Antibody Fv replacements against a Kosakonia DUF5615 protein

The target is a DUF5615 domain-containing protein from Kosakonia, possibly just one domain of it.

Target sequence: MTSNKRWLSFILAEEGTFDALLCKFERAFQQPLICRDDKGRYIARAVCQDFEIQVIDKQDRLSELLCDEHYVLDVIIASDDHFNEAFEARIKALLSDHAIQWTRRRWAPHSLS

Starting Fv, numbered sequentially along each chain (H: heavy, L: light): VH: EVQLVESGGGLVQPGGSLRLSCAASGFTSDFLFTHWVRQAPGKGLEWVGWIDQEDGQTDYADSVKGRFTISADTSKNTAYLQMNSLRAEDTAVYYCARERILKPYWGQGTLVTVSS VL: DIQMTQSPSSLSASVGDRVTITCRASQDIDEDLAWYQQKPGKAPKLLIYSADLLDSGVPSRFSGSGSGTDFTLTISSLQPEDFATYYCQQDYSSPLTFGQGTKVEIK

A model of the two together, with the target as the first chain:
């Protein structure tokens, strides 16, 4: 039996600090982001009404090999109600309205058909 | 140093079982699937399955569904591939890979040989 | 399942040659394509992700392009260490599938 959990992920094109980026996301999603240290990488999470988000720092403070070139946004849904183009467009509009730049996005584990 | 290290490969008879381990260091709480990928001698790469290490959800290739089980122990940052009812065509080097939208990380592989 | 078809299956080239390898997806996969290099007895090494983004530490002679169904890996000036098998891989949808590989050999 396959899971309904889906990830809509964005490679962000933001140049500022992680803290500045988190401020943009808190305004955009109207939720506080709770930041945790995951073995040298900061990951900030918010639970929205019907999905979750996480924002992932590009710097890993314990391993240079794990450092990324870009910040990442994950939007995590638990039901197929949001597994559609309308929800994706809603997220893209939210990012655009709050001047959050991105270059690539991907659904996982399965794409929209 | 950060590495993915597979272990547990070896020689096993058809119908037998074997458990592979994939030990990793580094962060665990992002958009990460741990994948198992195999490569039969002289052949290309074949995806076997994945696990979401945070919530334990899995998916499998049809060729292994019902025979292989992927699990994870987040306290050890380790994923496992339990292989049951092994067949000769399961002979391959088994790699684990930690998937991310930006860049995946691969282990060095462990050889499984299924032969009488 | 999304089929990934590479061309050519093999090629012979000399040091300094420009090498082009193509990968075609059986459906639109946006930019969700990676390129790997694999040498005998070694795990695949990521070269390019998201179609055209060069992994850190990969020489600039490697480049990727494409979107949708047609993708290209280019090696602008082949070096001795570039003789290997190259795979494309889509990460658009599970199961994650690979091309059959392109072996690059010394002419």
């Amino acid at each position: 039996m396959t899971s309904n959990k889906r990830w809509l992920s964005f490679i962000l094109a933001e140049e500022g600090t992680f803290d500045a980026l988190l401020c943009k996301f808190e305004r955009a999603f109207q939720q506080p982001l709770i930041c945790r240290d995951d073995k040298g990488r900061y990951i900030a999470r918010a639970v929205c009404q019907d999905f979750e988000i996480q924002v992932i720092d590009k710097q890993d403070r314990l391993s240079e090999l794990l450092c990324d070139e870009h910040y990442v946004l994950d939007v995590i849904i638990a039901s197929d109600d949001h597994f559609n183009e309308a929800f994706e467009a809603r997220i893209k509009a939210l990012l655009s309205d709050h001047a959050i730049q991105w270059t690539r996005r991907r659904w996982a584990p399965h794409s929209l058909s | 140093e950060v590495q993915l290290v597979e272990s547990g490969g070896g020689l096993v008879q058809p119908g037998g079982s074997l458990r592979l381990s994939c030990a990793a260091s580094g962060f665990t709480s992002d958009f990460l699937f741990t994948h198992w990928v195999r490569q039969a001698p002289g052949k290309g790469l074949e995806w076997v399955g994945w696990i979401d290490q945070e919530d334990g959800q899995t998916d499998y290739a049809d060729s292994v569904k019902g025979r292989f089980t992927i699990s994870a122990d987040t306290s050890k940052n380790t994923a496992y591939l339990q292989m049951n009812s092994l067949r000769a065509e399961d002979t391959a080097v088994y790699y684990c890979a930690r998937e991310r939208i930006l860049k995946p990380y691969w282990g060095q592989g462990t050889l499984v040989t299924v032969s009488s | 399942d999304i089929q990934m078809t590479q061309s050519p299956s093999s090629l012979s080239a000399s040091v300094g040659d420009r090498v082009t390898i193509t990968c075609r997806a059986s459906q639109d996969i946006d930019e969700d394509l990676a390129w790997y290099q694999q040498k005998p007895g070694k795990a695949p090494k990521l070269l390019i992700y998201s179609a055209d983004l060069l992994d850190s530490g990969v020489p600039s002679r490697f480049s990727g392009s494409g979107s949708g169904t047609d993708f290209t890996l280019t090696i602008s000036s082949l070096q001795p260490e570039d003789f290997a098998t190259y795979y494309c891989q889509q990460d658009y949808s599970s199961p994650l599938t690979f091309g059959q590989g392109t072996k690059v050999e010394i002419k």

All structures and binding effects here are computed predictions, not measurements.

Step 1, H:Gly26Tyr + H:Phe33Arg + L:Asp30Asn, gives a large predicted loss against the starting design, our first reference. In that design, H:Gly26 grazes target Lys39 and Leu66, H:Phe33 rests against target Trp7, Ala108 and Pro109, and L:Asp30 forms a salt bridge with target Arg105. The variant cannot be placed reliably, so its contacts are unknown. Putting a charge on a nonpolar patch and neutralizing a salt bridge partner are both plausible costs.

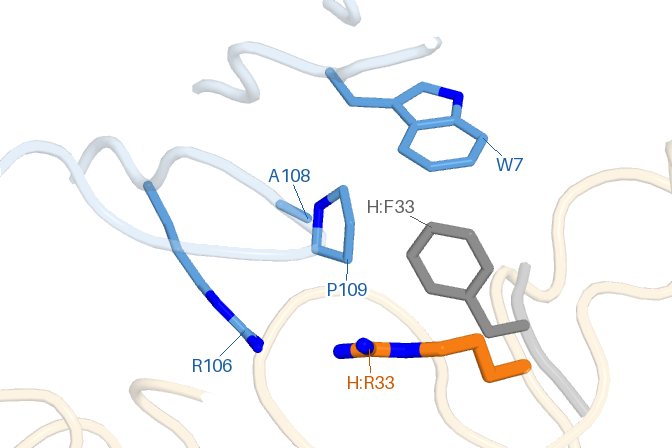
H:Phe33Arg near target Trp7, Ala108 and Pro109, with the old side chain gray, the new one orange and target residues blue. Throughout, dashed lines are the polar contacts of just the one model drawn; only those that persist from model to model count as bonds in the text.

Step 2 tries H:Phe27Ile + H:Tyr105Lys + L:Asp30Gly, and the modelled interface deteriorates sharply. In the reference, H:Phe27 lies against target Asp38 and Arg41, and H:Tyr105 against target Leu66. Both rings disappear, along with the acid that pairs with target Arg105. With no trustworthy pose, I can't say which matters most.

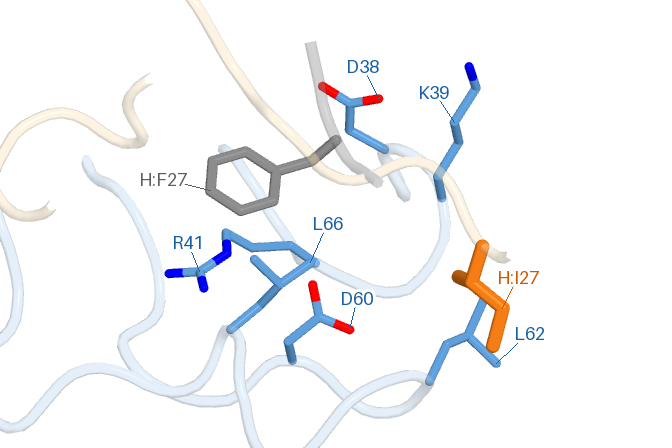
H:Phe27Ile, overlaid on the earlier design's pose, near target Asp38, Arg41 and Leu66.

Step 3, H:Phe33Trp + H:Trp50Tyr + H:Arg100Leu, is predicted to be very harmful. H:Phe33 and H:Trp50 both meet target Pro109 in the reference, while H:Arg100 pairs with target Asp68 despite sitting near the like-charged target Arg41. The variant's binding mode is uncertain. Resizing the rings may spoil their fit around the proline, and leucine cannot keep the salt bridge.

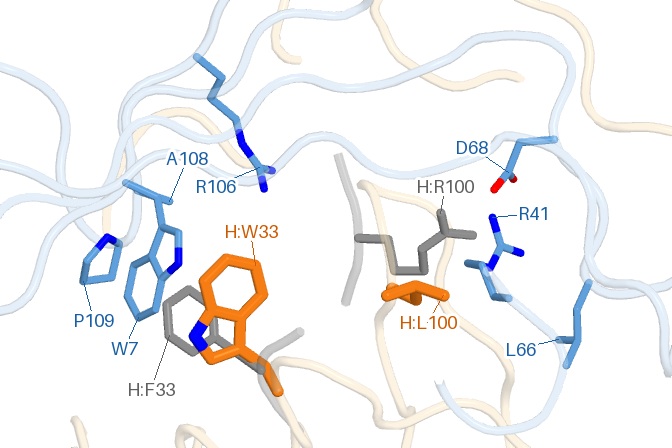
H:Phe33Trp and H:Arg100Leu among target Trp7, Arg41, Asp68 and Pro109.

In step 4, L:Leu96Tyr, predicted affinity increases greatly. The leucine, in light CDR3, makes no consistent target contact. Tyrosine reaches target Pro109, lies against it, and hydrogen bonds to both its backbone and target Arg106. A longer aromatic side chain with a polar tip seems to suit this spot, even though H:Phe33 loses touch with target Trp7. This variant becomes the reference.

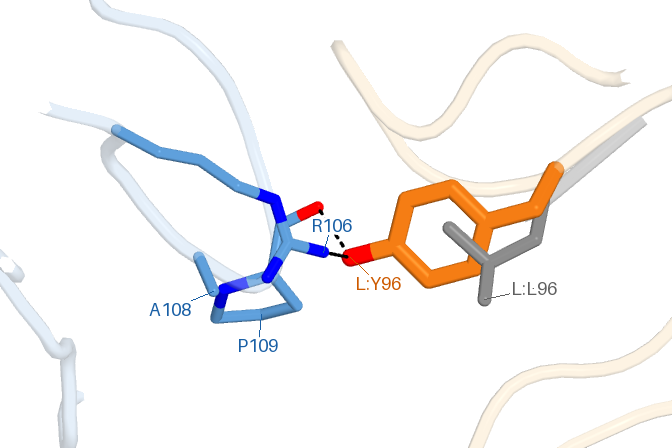
L:Leu96Tyr beside target Arg106, Ala108 and Pro109.

Step 5 combines H:Arg100Pro + L:Asp32Ser + L:Ser94Gly, for a large predicted loss. H:Pro100 gives up the salt bridge to target Asp68, and L:Ser32 loses the aspartate's faint contact with target Arg105 and Arg106. L:Ser94 sits against target Pro109 and uses its backbone to hydrogen bond with that residue and target His110, whereas glycine only brushes target Ser111. Added flexibility may loosen this loop, though all three replacements shed contacts.

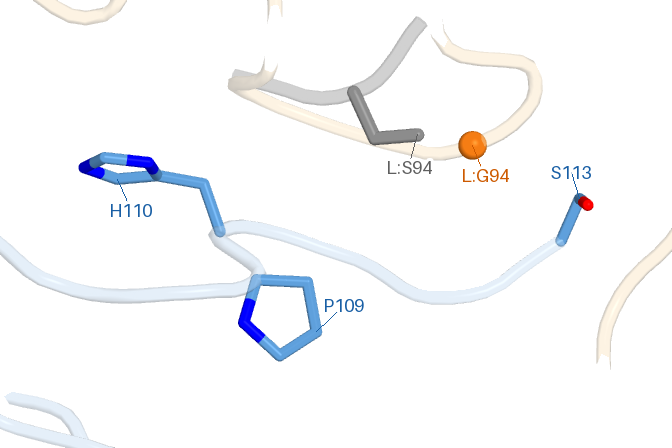
L:Ser94Gly near target Pro109 and His110.

With step 6, H:Phe27Tyr + H:Phe33Asn + L:Asp32Val, the modelled interface deteriorates badly. In the current reference, H:Phe27 touches target Leu66, H:Phe33 covers target Ala108 and Pro109, and L:Asp32 is at the edge of target Arg105 and Arg106. No dependable pose emerges. Asparagine probably covers the nonpolar patch poorly, and valine offers the arginines no countercharge.

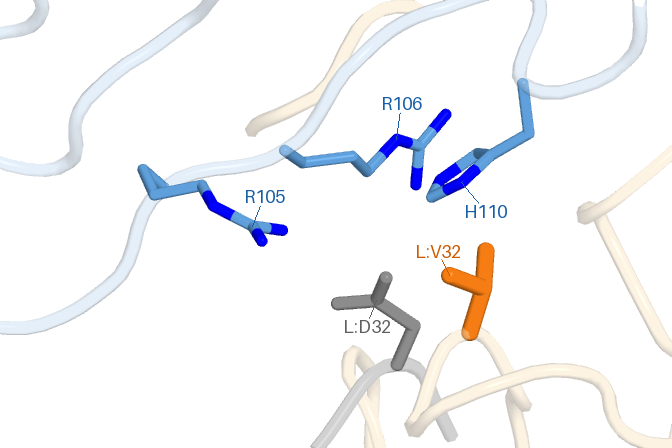
L:Asp32Val near target Arg105, Arg106 and His110.

Step 7, L:Tyr49Gln + L:Ser93Ala + L:Tyr96Gln, is predicted to be strongly harmful. Framework position L:49 loses its hydrogen bond to target Glu69, and L:93 loses its bond to the backbone of target Ser111. L:Gln96 only skims target Arg106, and nearby L:Ser94 also lets go of target Pro109. L:Ser56 picks up target Glu69, but that apparently cannot offset the weaker hold on the target's C-terminal loop.

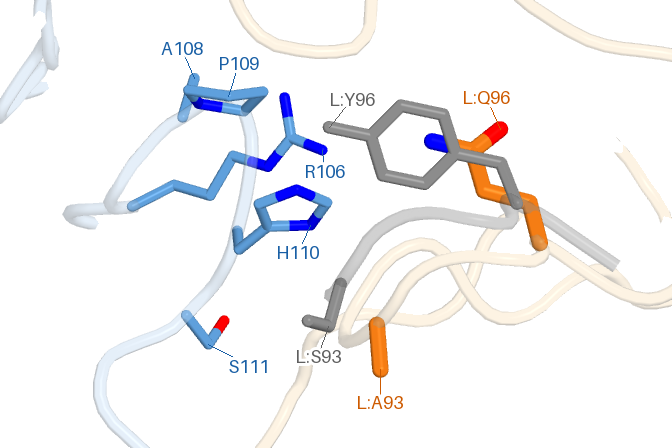
L:Tyr96Gln and L:Ser93Ala near target Arg106, Pro109 and Ser111.

Step 8, H:Leu102Phe, is predicted to be harmless, with no clear gain. The ring keeps leucine's contacts with target Ile11 and Arg106 and adds target Ser9. Elsewhere, H:Phe31 reaches target Leu66 and L:Ser93 engages target Ser111 more fully, but L:Ser94 stops resting on target Pro109. There seems to be room for a larger hydrophobe on these strands, without obvious reward. The reference keeps leucine.

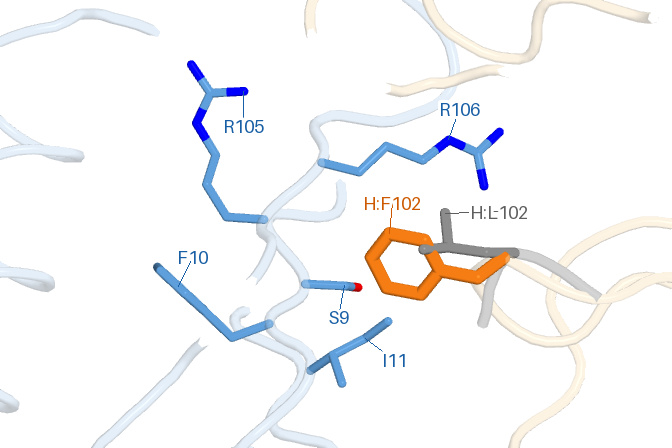
H:Leu102Phe beside target Ser9, Ile11 and Arg106.

For step 9, H:Thr28Arg + H:Glu99Trp + H:Arg100Tyr, predicted affinity decreases steeply. H:Arg28 extends threonine's footprint to target Ile43 and Ile56, but brings positive charge close to target Arg41. H:Trp99 forfeits the salt bridge to target Arg106 and finds no replacement. H:Tyr100 trades the salt bridge with target Asp68 for a hydrogen bond to target Arg41. Poorer charge matching likely outweighs the extra surface covered.

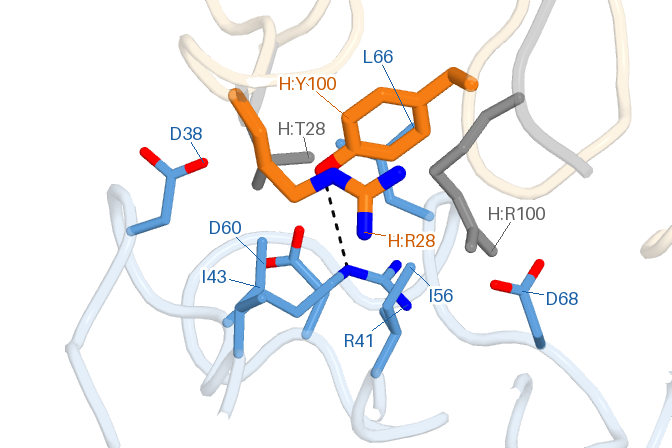
H:Thr28Arg and H:Arg100Tyr near target Asp38, Arg41, Ile43 and Asp68.

Step 10, H:Ser29Gly + H:Asp52Asn + L:Ser93Pro, brings a large predicted loss. H:Gly29 keeps the backbone hydrogen bond to target Asp38, but loses serine's side-chain bonds to target Arg36 and Asp38. H:Asn52 touches target Trp7 instead of pairing with target Lys5. L:Pro93 drops the bond to target Ser111, and neighbouring L:Asp91 and L:Tyr96 lose bonds to target Arg106 and Pro109, respectively. Proline may be distorting light CDR3.

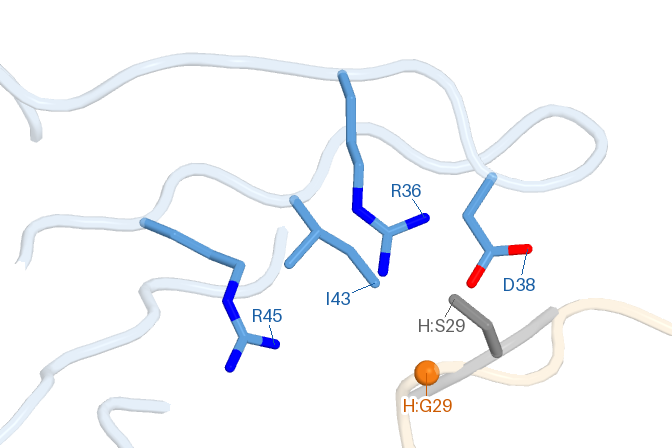
H:Ser29Gly near target Arg36, Asp38 and Arg45.

Step 11 is L:Ser94Thr, and it is predicted to be harmful. Threonine hydrogen bonds to target His110 but lacks serine's close fit and backbone pairing with target Pro109. H:Phe33 also shifts from that proline to target Trp7, while L:Tyr92 gains bonds to target Ser111. Since only a methyl group is added, I infer that this position tolerates branching poorly.

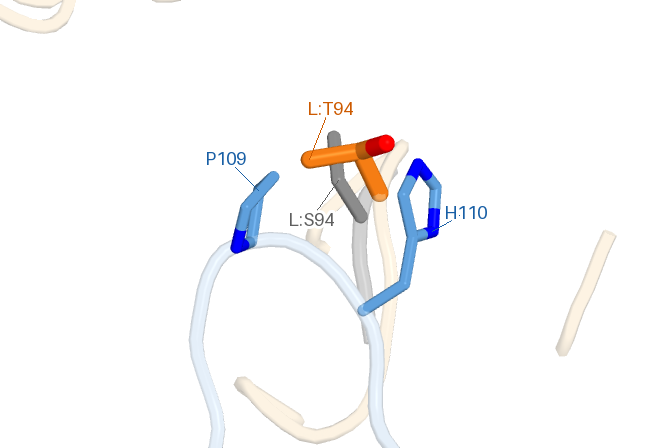
L:Ser94Thr beside target Pro109 and His110.

In step 12, H:Phe33Ile + H:Leu102Val + L:Tyr96Phe, the modelled interface deteriorates severely. H:Ile33 touches target Trp7 in place of Ala108 and Pro109, while H:Val102 retains leucine's partners. L:Phe96, lacking the hydroxyl, loses tyrosine's hydrogen bonds and scarcely reaches target Pro109. L:Ser94 loses its backbone bond there too. This suggests a ring alone is insufficient at L:96, although the accompanying replacements prevent a clean test.

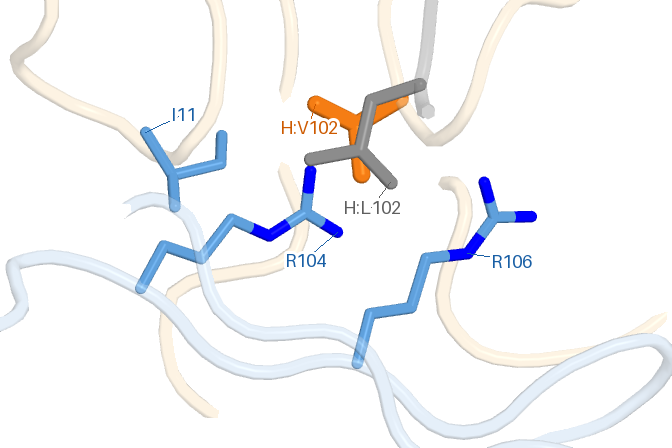
H:Leu102Val near target Ile11, Arg104 and Arg106.

Step 13, H:Glu54Asp + L:Glu31Tyr + L:Tyr92His, yields a predicted gain. H:Asp54 preserves the salt bridge to target Lys5, and L:Tyr31 lies against target Arg104 as the glutamate did. L:His92 keeps tyrosine's contact with target Ser111 and adds backbone and side-chain hydrogen bonds to it. Elsewhere, H:Ser29 bonds to target Arg45, L:Ser50 bonds through its backbone to target Arg104, and L:Leu53 meets target Ile11. Histidine is a tempting explanation, but it is not tested alone. All three enter the reference.

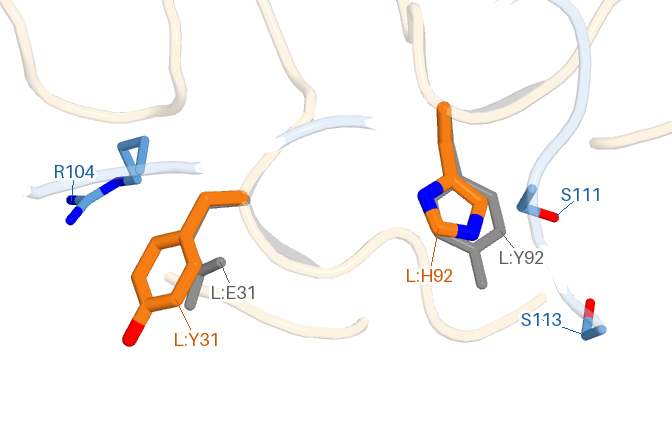
L:Tyr92His and L:Glu31Tyr near target Arg104 and Ser111.

With step 14, H:Asp54Glu + H:Arg100Leu + L:Ser94Thr, predicted affinity decreases. Glutamate at H:54 still pairs with target Lys5. H:Leu100 escapes the repulsion from target Arg41 and touches target Leu66, but sacrifices the salt bridge to target Asp68. L:Thr94 keeps the backbone bond to target Pro109 this time, yet again lacks serine's close fit against it. H:Asp30 also loses target Arg41 and Ile56, so the cost may be spread across several places.

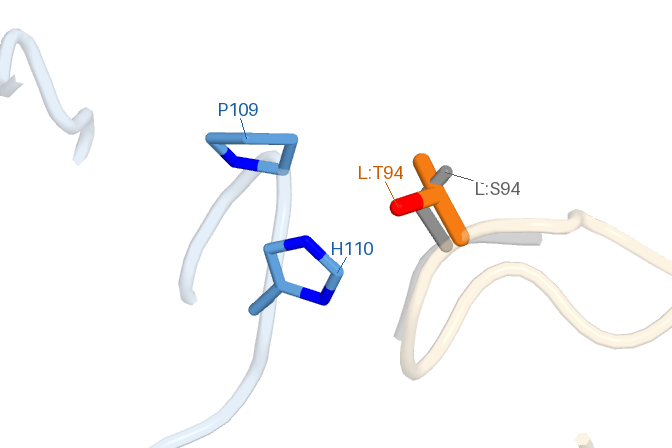
L:Ser94Thr with target Pro109 and His110.

Step 15, H:Ile101Ser + H:Leu102Phe + L:Asp55Asn, is predicted to be helpful. H:Ser101 exchanges nonpolar contact with target Val72 for a hydrogen bond to target Asp74. H:Phe102 keeps target Ile11 and Arg106 and spreads onto target Ser9, Phe10 and Arg105. L:Asn55 removes a negative charge next to target Glu69, while H:Asp30 loses its salt bridge to target Arg41. Phenylalanine alone was neutral in step 8, so the gain may come from the other replacements or from a smaller neighbour letting the ring settle. All three are kept.

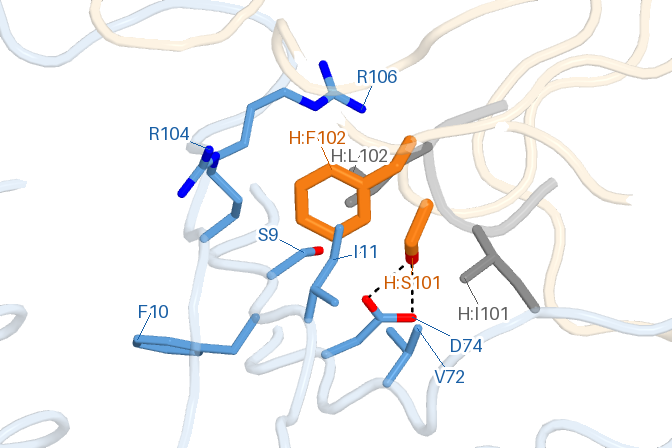
H:Leu102Phe and H:Ile101Ser among target Ser9, Ile11, Val72, Asp74 and Arg106.

That variant is the best overall, with a confidently modelled interface and a large predicted gain over the start. It carries H:Glu54Asp + H:Ile101Ser + H:Leu102Phe + L:Glu31Tyr + L:Asp55Asn + L:Tyr92His + L:Leu96Tyr.

Final sequence: VH: EVQLVESGGGLVQPGGSLRLSCAASGFTSDFLFTHWVRQAPGKGLEWVGWIDQDDGQTDYADSVKGRFTISADTSKNTAYLQMNSLRAEDTAVYYCARERSFKPYWGQGTLVTVSS VL: DIQMTQSPSSLSASVGDRVTITCRASQDIDYDLAWYQQKPGKAPKLLIYSADLLNSGVPSRFSGSGSGTDFTLTISSLQPEDFATYYCQQDHSSPYTFGQGTKVEIK

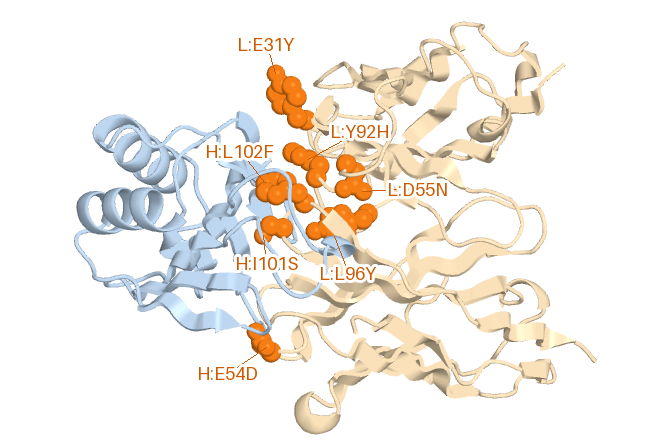
The whole final complex, with the target pale blue, the binder pale orange and side chains that differ from the start as orange spheres.

The predictions favor a close grip on the target's stretch from Arg104 to Ser111. The clearest evidence is for tyrosine at L:96, which in the final model still lies against target Pro109 and bonds to its backbone, and for serine over threonine at L:94. H:Phe33 and H:Trp50 complete the aromatic surround of that proline, while polar L:His92 and L:Ser93 hold target Ser111. On the target strands, H:102 suits leucine or phenylalanine against Ile11, and the favored combination has a small hydrogen-bonding residue at H:101 facing Asp74.

They also favor matched charges: H:Glu99 and L:Asp91 for target Arg106, L:Asp30 for Arg105, L:Asp52 for Arg104, H:Asp52 and H:Asp54 for Lys5, and H:Arg100 for Asp68. The things to avoid are breaking those pairs, adding like charge near target Arg41 or Glu69, removing the rings around target Pro109, and putting proline at L:93 or glycine at L:94. Those warnings rest on combined replacements, so they are less certain than the predicted preferences for L:Tyr96 and L:Ser94.